# Fitting a Minibinder to a DUF3168 Protein

A glutamine sits in a surface loop of the target, a DUF3168 domain-containing protein from Streptosporangiaceae. It is a versatile residue: its amide can donate and accept hydrogen bonds, while its methylene groups offer a surface for packing.

Target sequence: MSWTTDILTAIAVRLHVQGVGRWIPPGTGTYQPADIAILLGRLPSTPDRAIALAAYGVDQFADDPVNTDGTQAVQLRIRGTTDPRVADAIADACFDALQGWQAPQAGILLCTRRINAPMGVDGNNRWERADSYHLNVHRPTTLRPG

Starting minibinder, 66 residues: DYERFKRMTARQRYFYLLRALARAAERNGAIPEEARRRFLLSVNRSRGDSRALDRAYLEFERRFLR

Computed backbone of the complex, before any changes:
Amino acid sequence: MSWTTDILTAIAVRLHVQGVGRWIPPGTGTYQPADIAILLGRLPSTPDRAIALAAYGVDQFADDPVNTDGTQAVQLRIRGTTDPRVADAIADACFDALQGWQAPQAGILLCTRRINAPMGVDGNNRWERADSYHLNVHRPTTLRPG
Amino acid sequence: DYERFKRMTARQRYFYLLRALARAAERNGAIPEEARRRFLLSVNRSRGDSRALDRAYLEFERRFLR
Repeated sequence: MSWTTDILTAIAVRLHVQGVGRWIPPGTGTYQPADIAILLGRLPSTPDRAIALAAYGVDQFADDPVNTDGTQAVQLRIRGTTDPRVADAIADACFDALQGWQAPQAGILLCTRRINAPMGVDGNNRWERADSYHLNVHRPTTLRPG
Repeated sequence: DYERFKRMTARQRYFYLLRALARAAERNGAIPEEARRRFLLSVNRSRGDSRALDRAYLEFERRFLR
């Protein structure tokens, strides 16, 4: 299991526990049409309502020679229905669950939303958003153990 | 120790406070979640501002340490 996957999973579990959507670990079950599906990677064909989590691959860690603290950006790709208010409501629920959140067991020191962007509709007229969250993280490594 | 904190860079102070509050919250479940969240967001707004982070340290010590 990779650190990136562990971070994304922690977010998925948080959203599930807070009632924003449903997280089904890969290979353990199937989403139903009424679910707000939480997934890693990309938005699925179904159900309509979904939240896809993806980490940004940029140099998010400062050049601190001792500490392994840094910032990991995570995009939430949020899709609703043909009613644009559904995606907005899901995004607001995500914000309520994540803004100011800490999960020190997962190395997450602070989660804040930095960008919230409507993305229009997909090919089935379902409204989408791309909201960016920044996680300030503690990630010790062999060369930076503190 | 505030004297050690004052010798840190602004970036070090920022992450120090984030870590310190996370550890305090693990040890003391009686800290109200809204107070913790509000303090964290205030620290985040003070990022890069050493004087604001010093004030935040003293408030953290007063409010969240025993």

That glutamine is target Gln102. All structures and binding outcomes here are computed predictions, with no measurements behind them. Each step makes one or more substitutions in the binder and is compared with the parent, the best design up to that point.

## Along binder helices 2 and 3

Would the p.Leu40Asn variant bind the target less well than the parent? Yes, it is predicted to bind less well. A hydrophobic side chain on helix 3 gives way to a polar amide that is less suited to helices. Neither the starting design nor this variant can be placed reliably on the target, so no particular contact can be blamed.

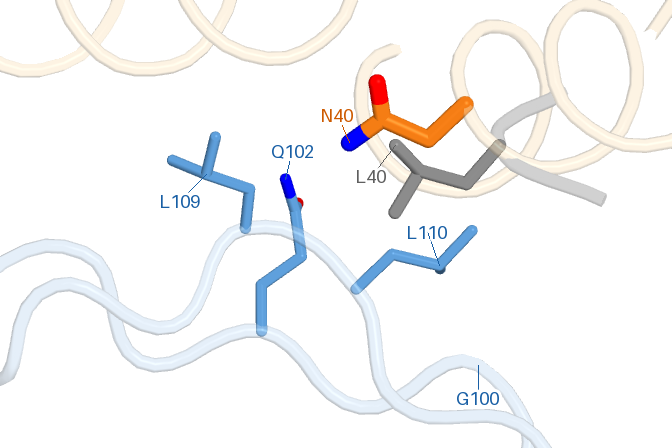
The p.Leu40Asn site with target Gly100, Gln102, Leu109 and Leu110, showing the old side chain in gray, the new one in orange and target residues in blue. Here and below, any dashes link polar atoms that lie close in one sampled model; the text counts only contacts that most of the models share.

Is the p.Glu26Trp variant a weaker or stronger partner for the target? Weaker, by prediction. A bulky indole replaces a carboxylate on helix 2, but the binder's placement stays uncertain, and contacts cannot explain the loss.

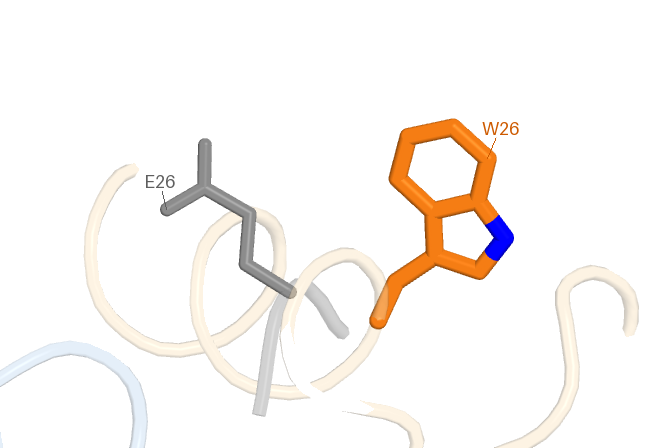
The p.Glu26Trp site, with no target residue near enough to draw.

Does p.Asn44Asp strengthen or weaken the complex? It is predicted to do neither, and the parent stays. This helix 3 side chain keeps its size and gains a negative charge, with no dependable contacts before or after.

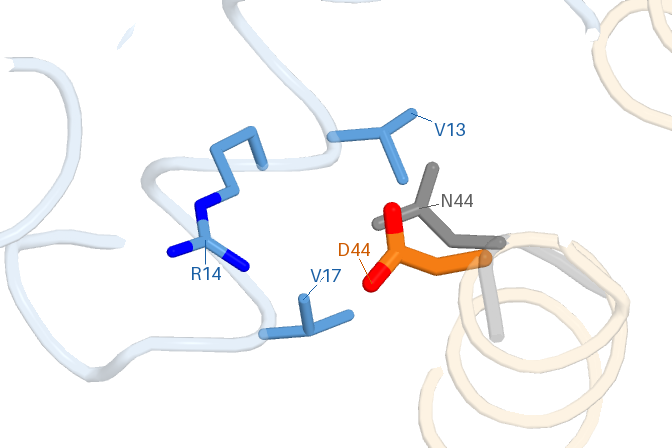
The p.Asn44Asp site with target Val13, Arg14 and Val17.

Does p.Phe15Leu impair binding? Yes, predicted binding is impaired. Leucine keeps this helix 2 position hydrophobic, so the size or flat face of the ring may matter, although neither model is certain enough to show how.

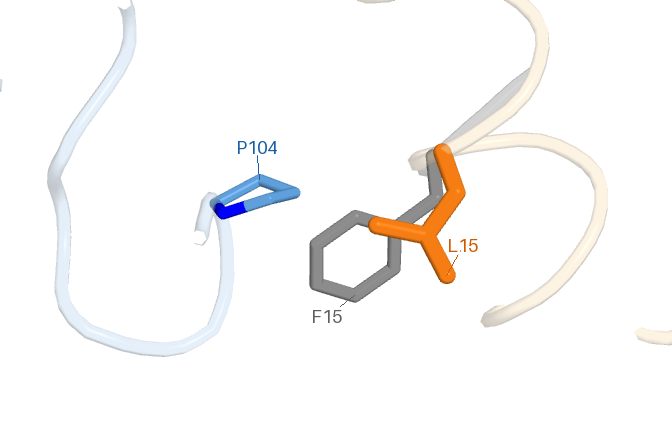
The p.Phe15Leu site with target Pro104.

What binding outcome is expected from p.Leu21Lys, p.Arg36Pro and p.Arg47Gln together? Binding is likely impaired relative to the parent. Helix 2 gains a charge, helix 3 takes a proline, and a loop loses a charge. Proline could distort the helix, but no substitution is isolated and no reliable binding geometry emerges.

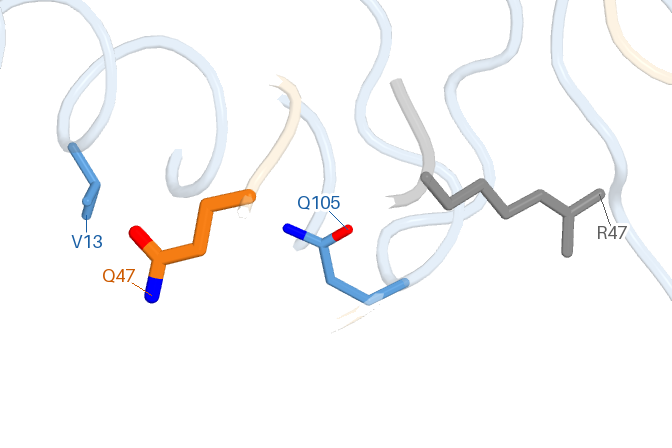
The p.Arg47Gln site with target Val13 and Gln105.

Would the p.Glu26Arg variant bind less well than the parent? No, it is predicted to bind about as well, and it is not kept. Its placement remains unresolved, but tolerance of a charge reversal suggests that binder position 26 does not need a negative charge.

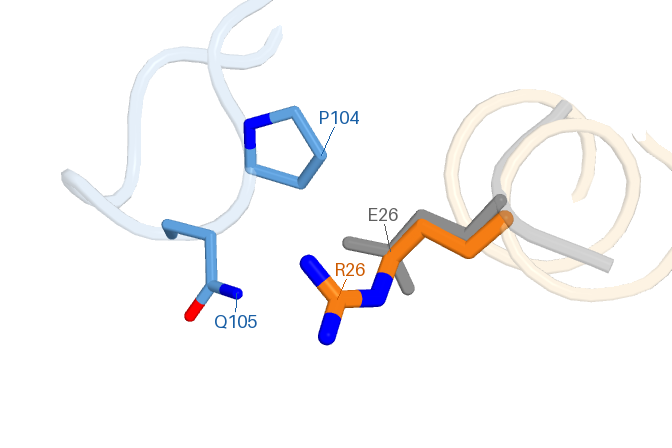
The p.Glu26Arg site with target Pro104 and Gln105.

Is the p.Leu41His variant a weaker or stronger partner? Weaker, it appears from the prediction. A polar imidazole replaces an aliphatic group on helix 3. Lost hydrophobic surface is a plausible cause, though neither design offers trustworthy contacts to confirm it.

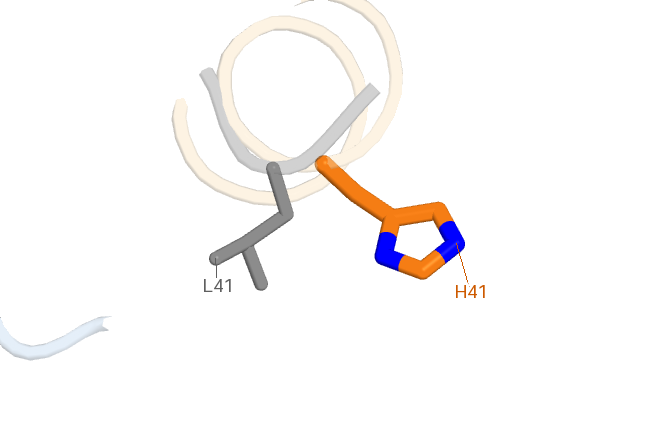
The p.Leu41His site, with no target residue within drawing range.

Do p.Arg11Glu, p.Leu40Phe and p.Asn44Gln together strengthen or weaken the complex? Neither, as computed, so they are set aside. Unlike the parent, this variant can be placed on the target. Binder Phe40 and Gln44, a turn apart on helix 3, both rest against target Leu110, while Glu11 on helix 2 finds no lasting partner. These contacts bring no clear net gain.

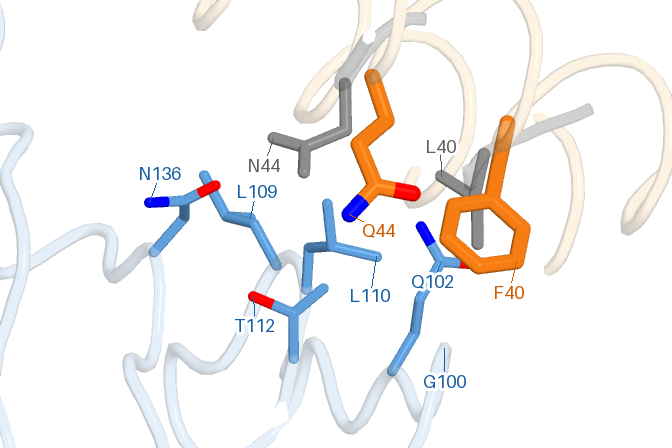
The p.Leu40Phe and p.Asn44Gln sites with target residues including Gln102, Leu110 and Thr112.

Does p.Arg19Pro impair binding? Yes, modelled binding suffers. The substitution removes a positive charge and a backbone hydrogen-bond donor from the middle of helix 2. Either loss could matter, and the uncertain placement of both designs leaves the cause open.

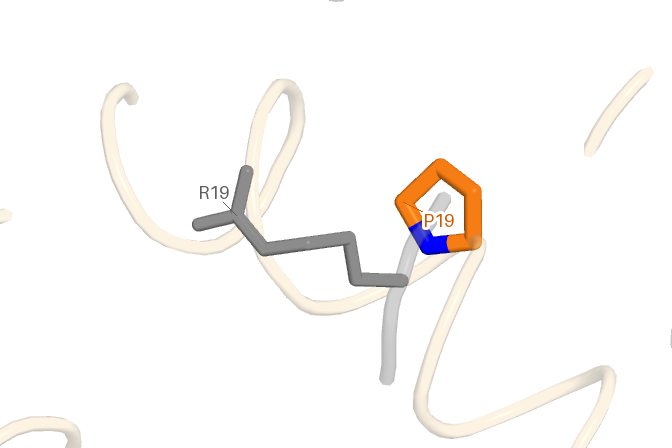
The p.Arg19Pro site, with no target residue close enough to show.

How is p.Glu26Tyr expected to compare with the parent? Its binding is likely impaired, again without interpretable contacts. Both aromatic residues tried at this helix 2 position fare worse than glutamate or arginine, which suggests a preference for a flexible, charged side chain. The starting design is still the parent.

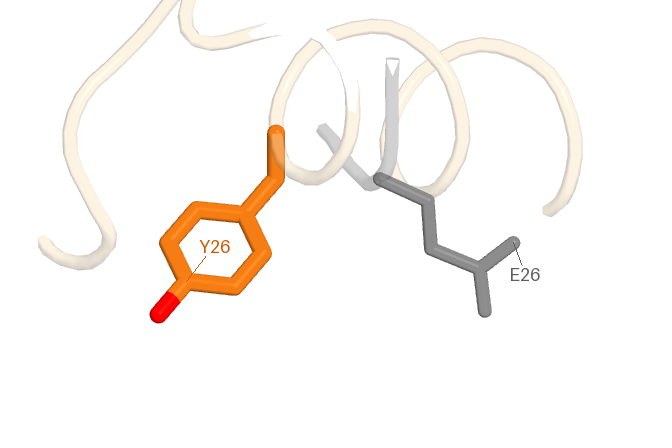
The p.Glu26Tyr site, with no target residue nearby to draw.

## Helix 2 beside target Leu110, Asn136 and Gln102

Would the p.Tyr14Phe variant bind less well than the parent? No, it is predicted to bind far better, and it becomes the parent. With tyrosine the binder has no well-defined position, whereas binder Phe14 lies against Leu110 and Asn136 on the target's strands. The only chemical difference is a hydroxyl. That group may crowd the site, or be costly to strip of water beside a leucine, while the bare ring fits comfortably.

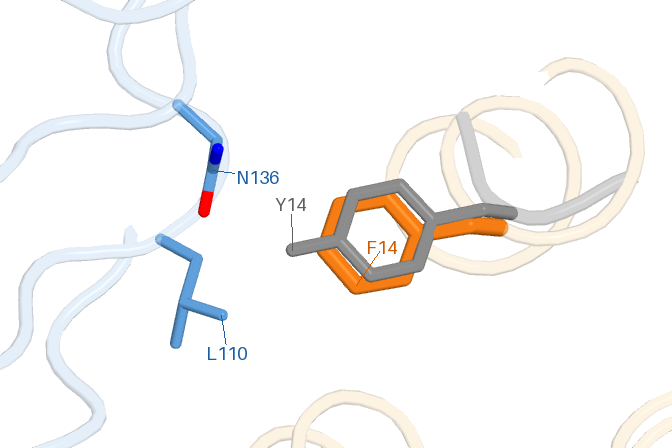
The p.Tyr14Phe site with target Leu110 and Asn136.

Is the p.Leu21Met variant a weaker or stronger partner? Stronger, by prediction, and the substitution is carried forward. Leucine and methionine alike only graze target Gln102, so the contacts do not explain the gain. An unbranched, flexible side chain may settle more easily at this edge of the interface.

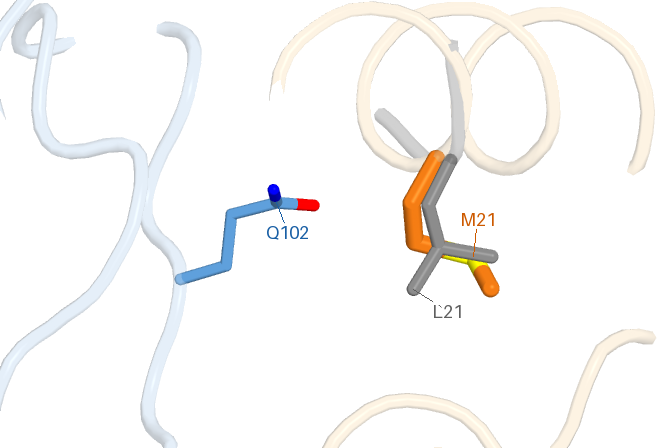
The p.Leu21Met site with target Gln102.

Does p.Leu18Arg strengthen or weaken the complex? It greatly weakens the predicted complex and is dropped. Binder Leu18 nestles against target Leu109, Leu110 and Asn136, and its backbone hydrogen-bonds to target Gln102. With arginine, the binder no longer has a reliable position. A long, charged side chain probably cannot be accommodated against the two leucines.

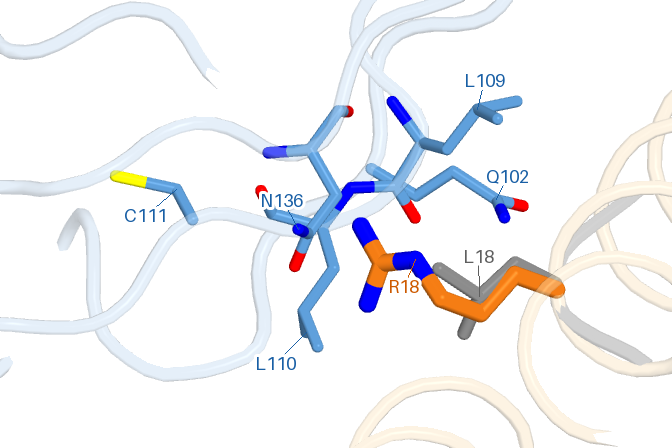
The p.Leu18Arg variant laid onto the parent's pose, with target Gln102, Leu109, Leu110, Cys111 and Asn136.

## The target's acidic edge and neighboring strands

Do p.Gln12Arg, p.Ser46Gly and p.Phe60Leu together impair binding? No, they improve predicted binding, and all three enter the parent. On helix 2, binder Gln12 has no persistent partner, whereas Arg12 brushes target Asp64 and Pro65, perhaps helped by the aspartate's opposite charge. Binder positions 46 and 60, on helices 3 and 4, hold no stable contact with the target before or after. Elsewhere, binder Arg19 gains a hydrogen bond and packing with target His138, and binder Arg36 now leans on target Gln102. The set may subtly reseat the binder, but no single substitution can take the credit.

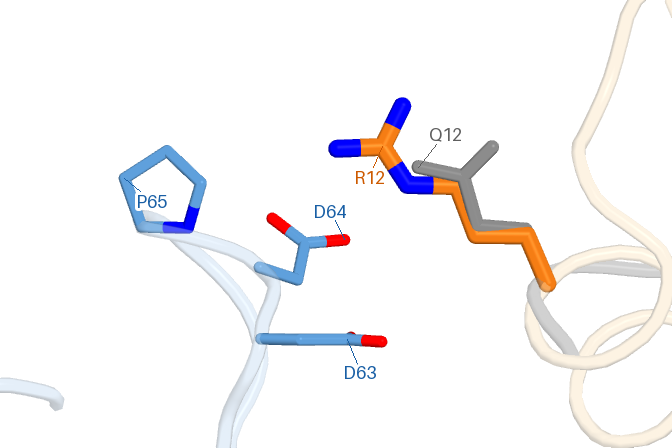
The p.Gln12Arg site with target Asp63, Asp64 and Pro65.

What is the expected effect of combining p.Phe15Ser, p.Leu18Asn and p.Asn44Met? Binding is likely far poorer, and the parent stands. Binder Phe15 covers target Asp69, Gly70, Leu109 and Asn136, while serine packs only against Asp69 and hydrogen-bonds to Asn136. Binder Asn18 keeps the backbone bond to target Gln102 and the contact with both leucines, but likewise trades packing for a hydrogen bond at target Asn136. Binder Met44 reaches target Thr112 as well as Leu110, which the asparagine already touches.

Meanwhile, binder Arg11 and Arg36 lose their hydrogen bonds to the target's Asp69 backbone and Gln102, respectively, and binder Arg19 leaves target Asn67. The new polar bonds seem a poor exchange for hydrophobic bulk, though the effects of the three substitutions cannot be separated.

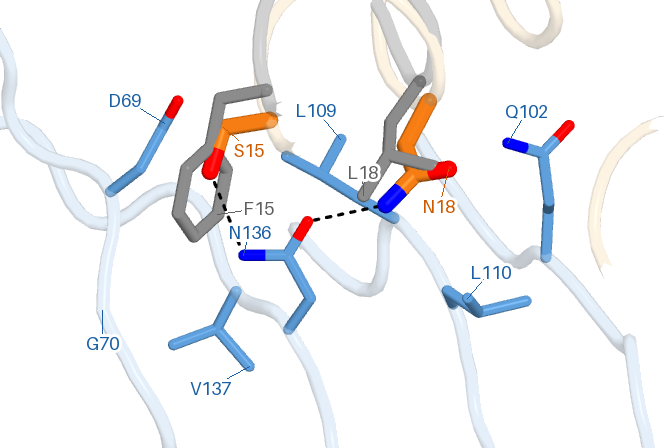
The p.Leu18Asn and p.Phe15Ser sites with target residues including Asp69, Gln102, Leu109, Leu110 and Asn136.

Would a variant with p.Arg11Ser, p.Arg12Pro and p.Leu18Val bind less well than the parent? Yes, far less well by prediction, and it is discarded. In the parent, binder Arg11 bonds to the backbone of target Asp69, Arg12 skims the acidic loop, and Leu18 meets the target's paired leucines. The variant cannot be positioned with confidence. Serine's short reach, proline's disruption of helix 2 and valine's smaller, beta-branched shape could each contribute.

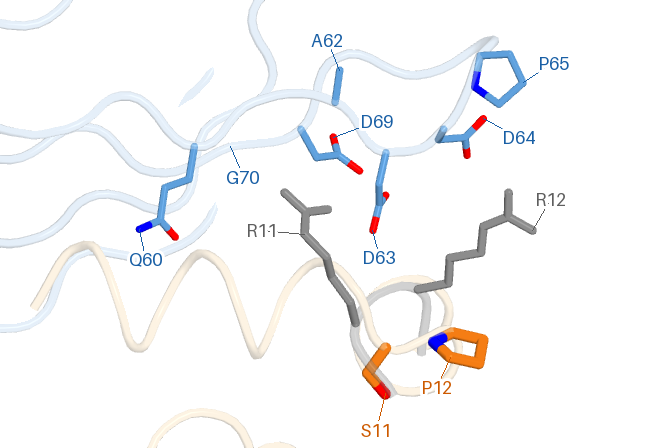
The p.Arg11Ser and p.Arg12Pro sites laid onto the parent's pose, with target residues including Asp63, Asp64, Pro65 and Asp69.

## Helix 3 beside the target's Gln102 loop

Is the p.Leu40Tyr variant a weaker or stronger partner? Much weaker, as predicted, and it is not kept. Binder Leu40 rests on target Gln102, and tyrosine also reaches target Leu110. Yet helix 2 loses ground: binder Phe15 leaves target Leu109, binder Leu18 loses its backbone bond to target Gln102, and binder Arg19 parts from target Asn67. The larger side chain may push the binder out of register. Phenylalanine is tolerated here in the earlier three-substitution variant, so the hydroxyl or the surrounding sequence may matter as much as size.

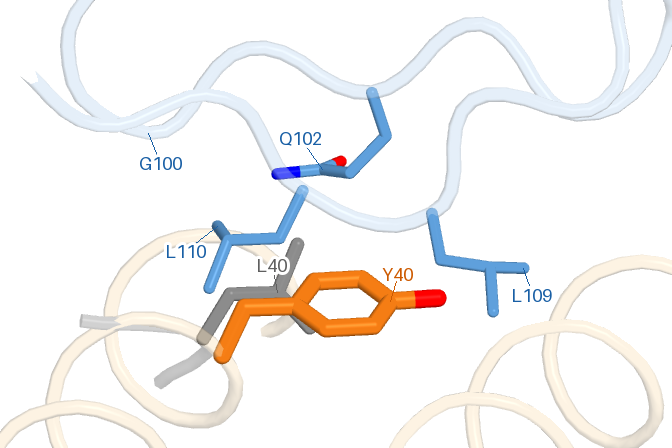
The p.Leu40Tyr site with target Gly100, Gln102, Leu109 and Leu110.

## The whole interface

The best design of the series carries p.Gln12Arg, p.Tyr14Phe, p.Leu21Met, p.Ser46Gly and p.Phe60Leu. It is predicted to bind far better than the starting design, and its interface is modelled with confidence.

Final sequence: DYERFKRMTARRRFFYLLRAMARAAERNGAIPEEARRRFLLSVNRGRGDSRALDRAYLELERRFLR

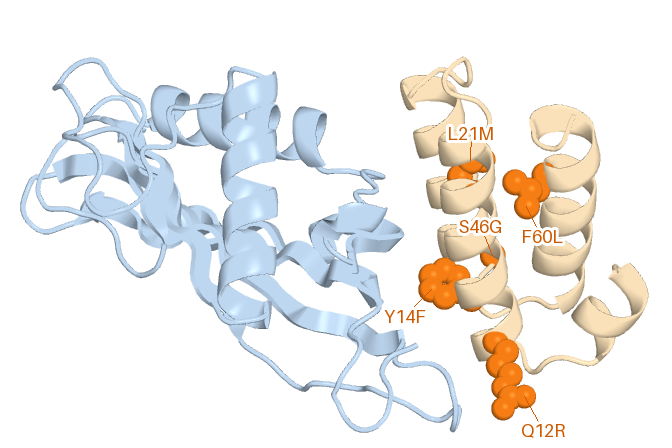
The final complex, with the target in pale blue, the binder in pale orange and side chains that differ from the start as orange spheres.

The predictions favor a hydrophobic face on binder helix 2, laid across target Leu109, Leu110 and Asn136. That means phenylalanine at binder positions 14 and 15 and leucine at 18, with methionine preferred to leucine at 21. On helix 3 they favor leucine at 40, against target Gln102, and at 41, against target Gln99 and Gly100. Binder Asn44 adds contact with target Leu110.

Polar contacts surround this center. Target Gln102 hydrogen-bonds with binder Arg36 and with the backbone of binder Leu18 and Ala22. Target Asp69 forms a salt bridge with binder Arg19 and offers its backbone to binder Arg11. Binder Glu33 pairs with target Arg14, and binder Arg37 bonds to the backbone of target Asp96 and Gln99, though no step varies either binder residue. Like charges remain close together, with binder Arg37 near target Arg14 and binder Arg47 near target Arg114.

The predictions disfavor tyrosine at binder positions 14 and 40, smaller or polar replacements in the hydrophobic face, arginine at 18, aromatic rings at 26 and proline within the contacting helices. They favor preserving the joint fit of both helices over adding a contact at any one position.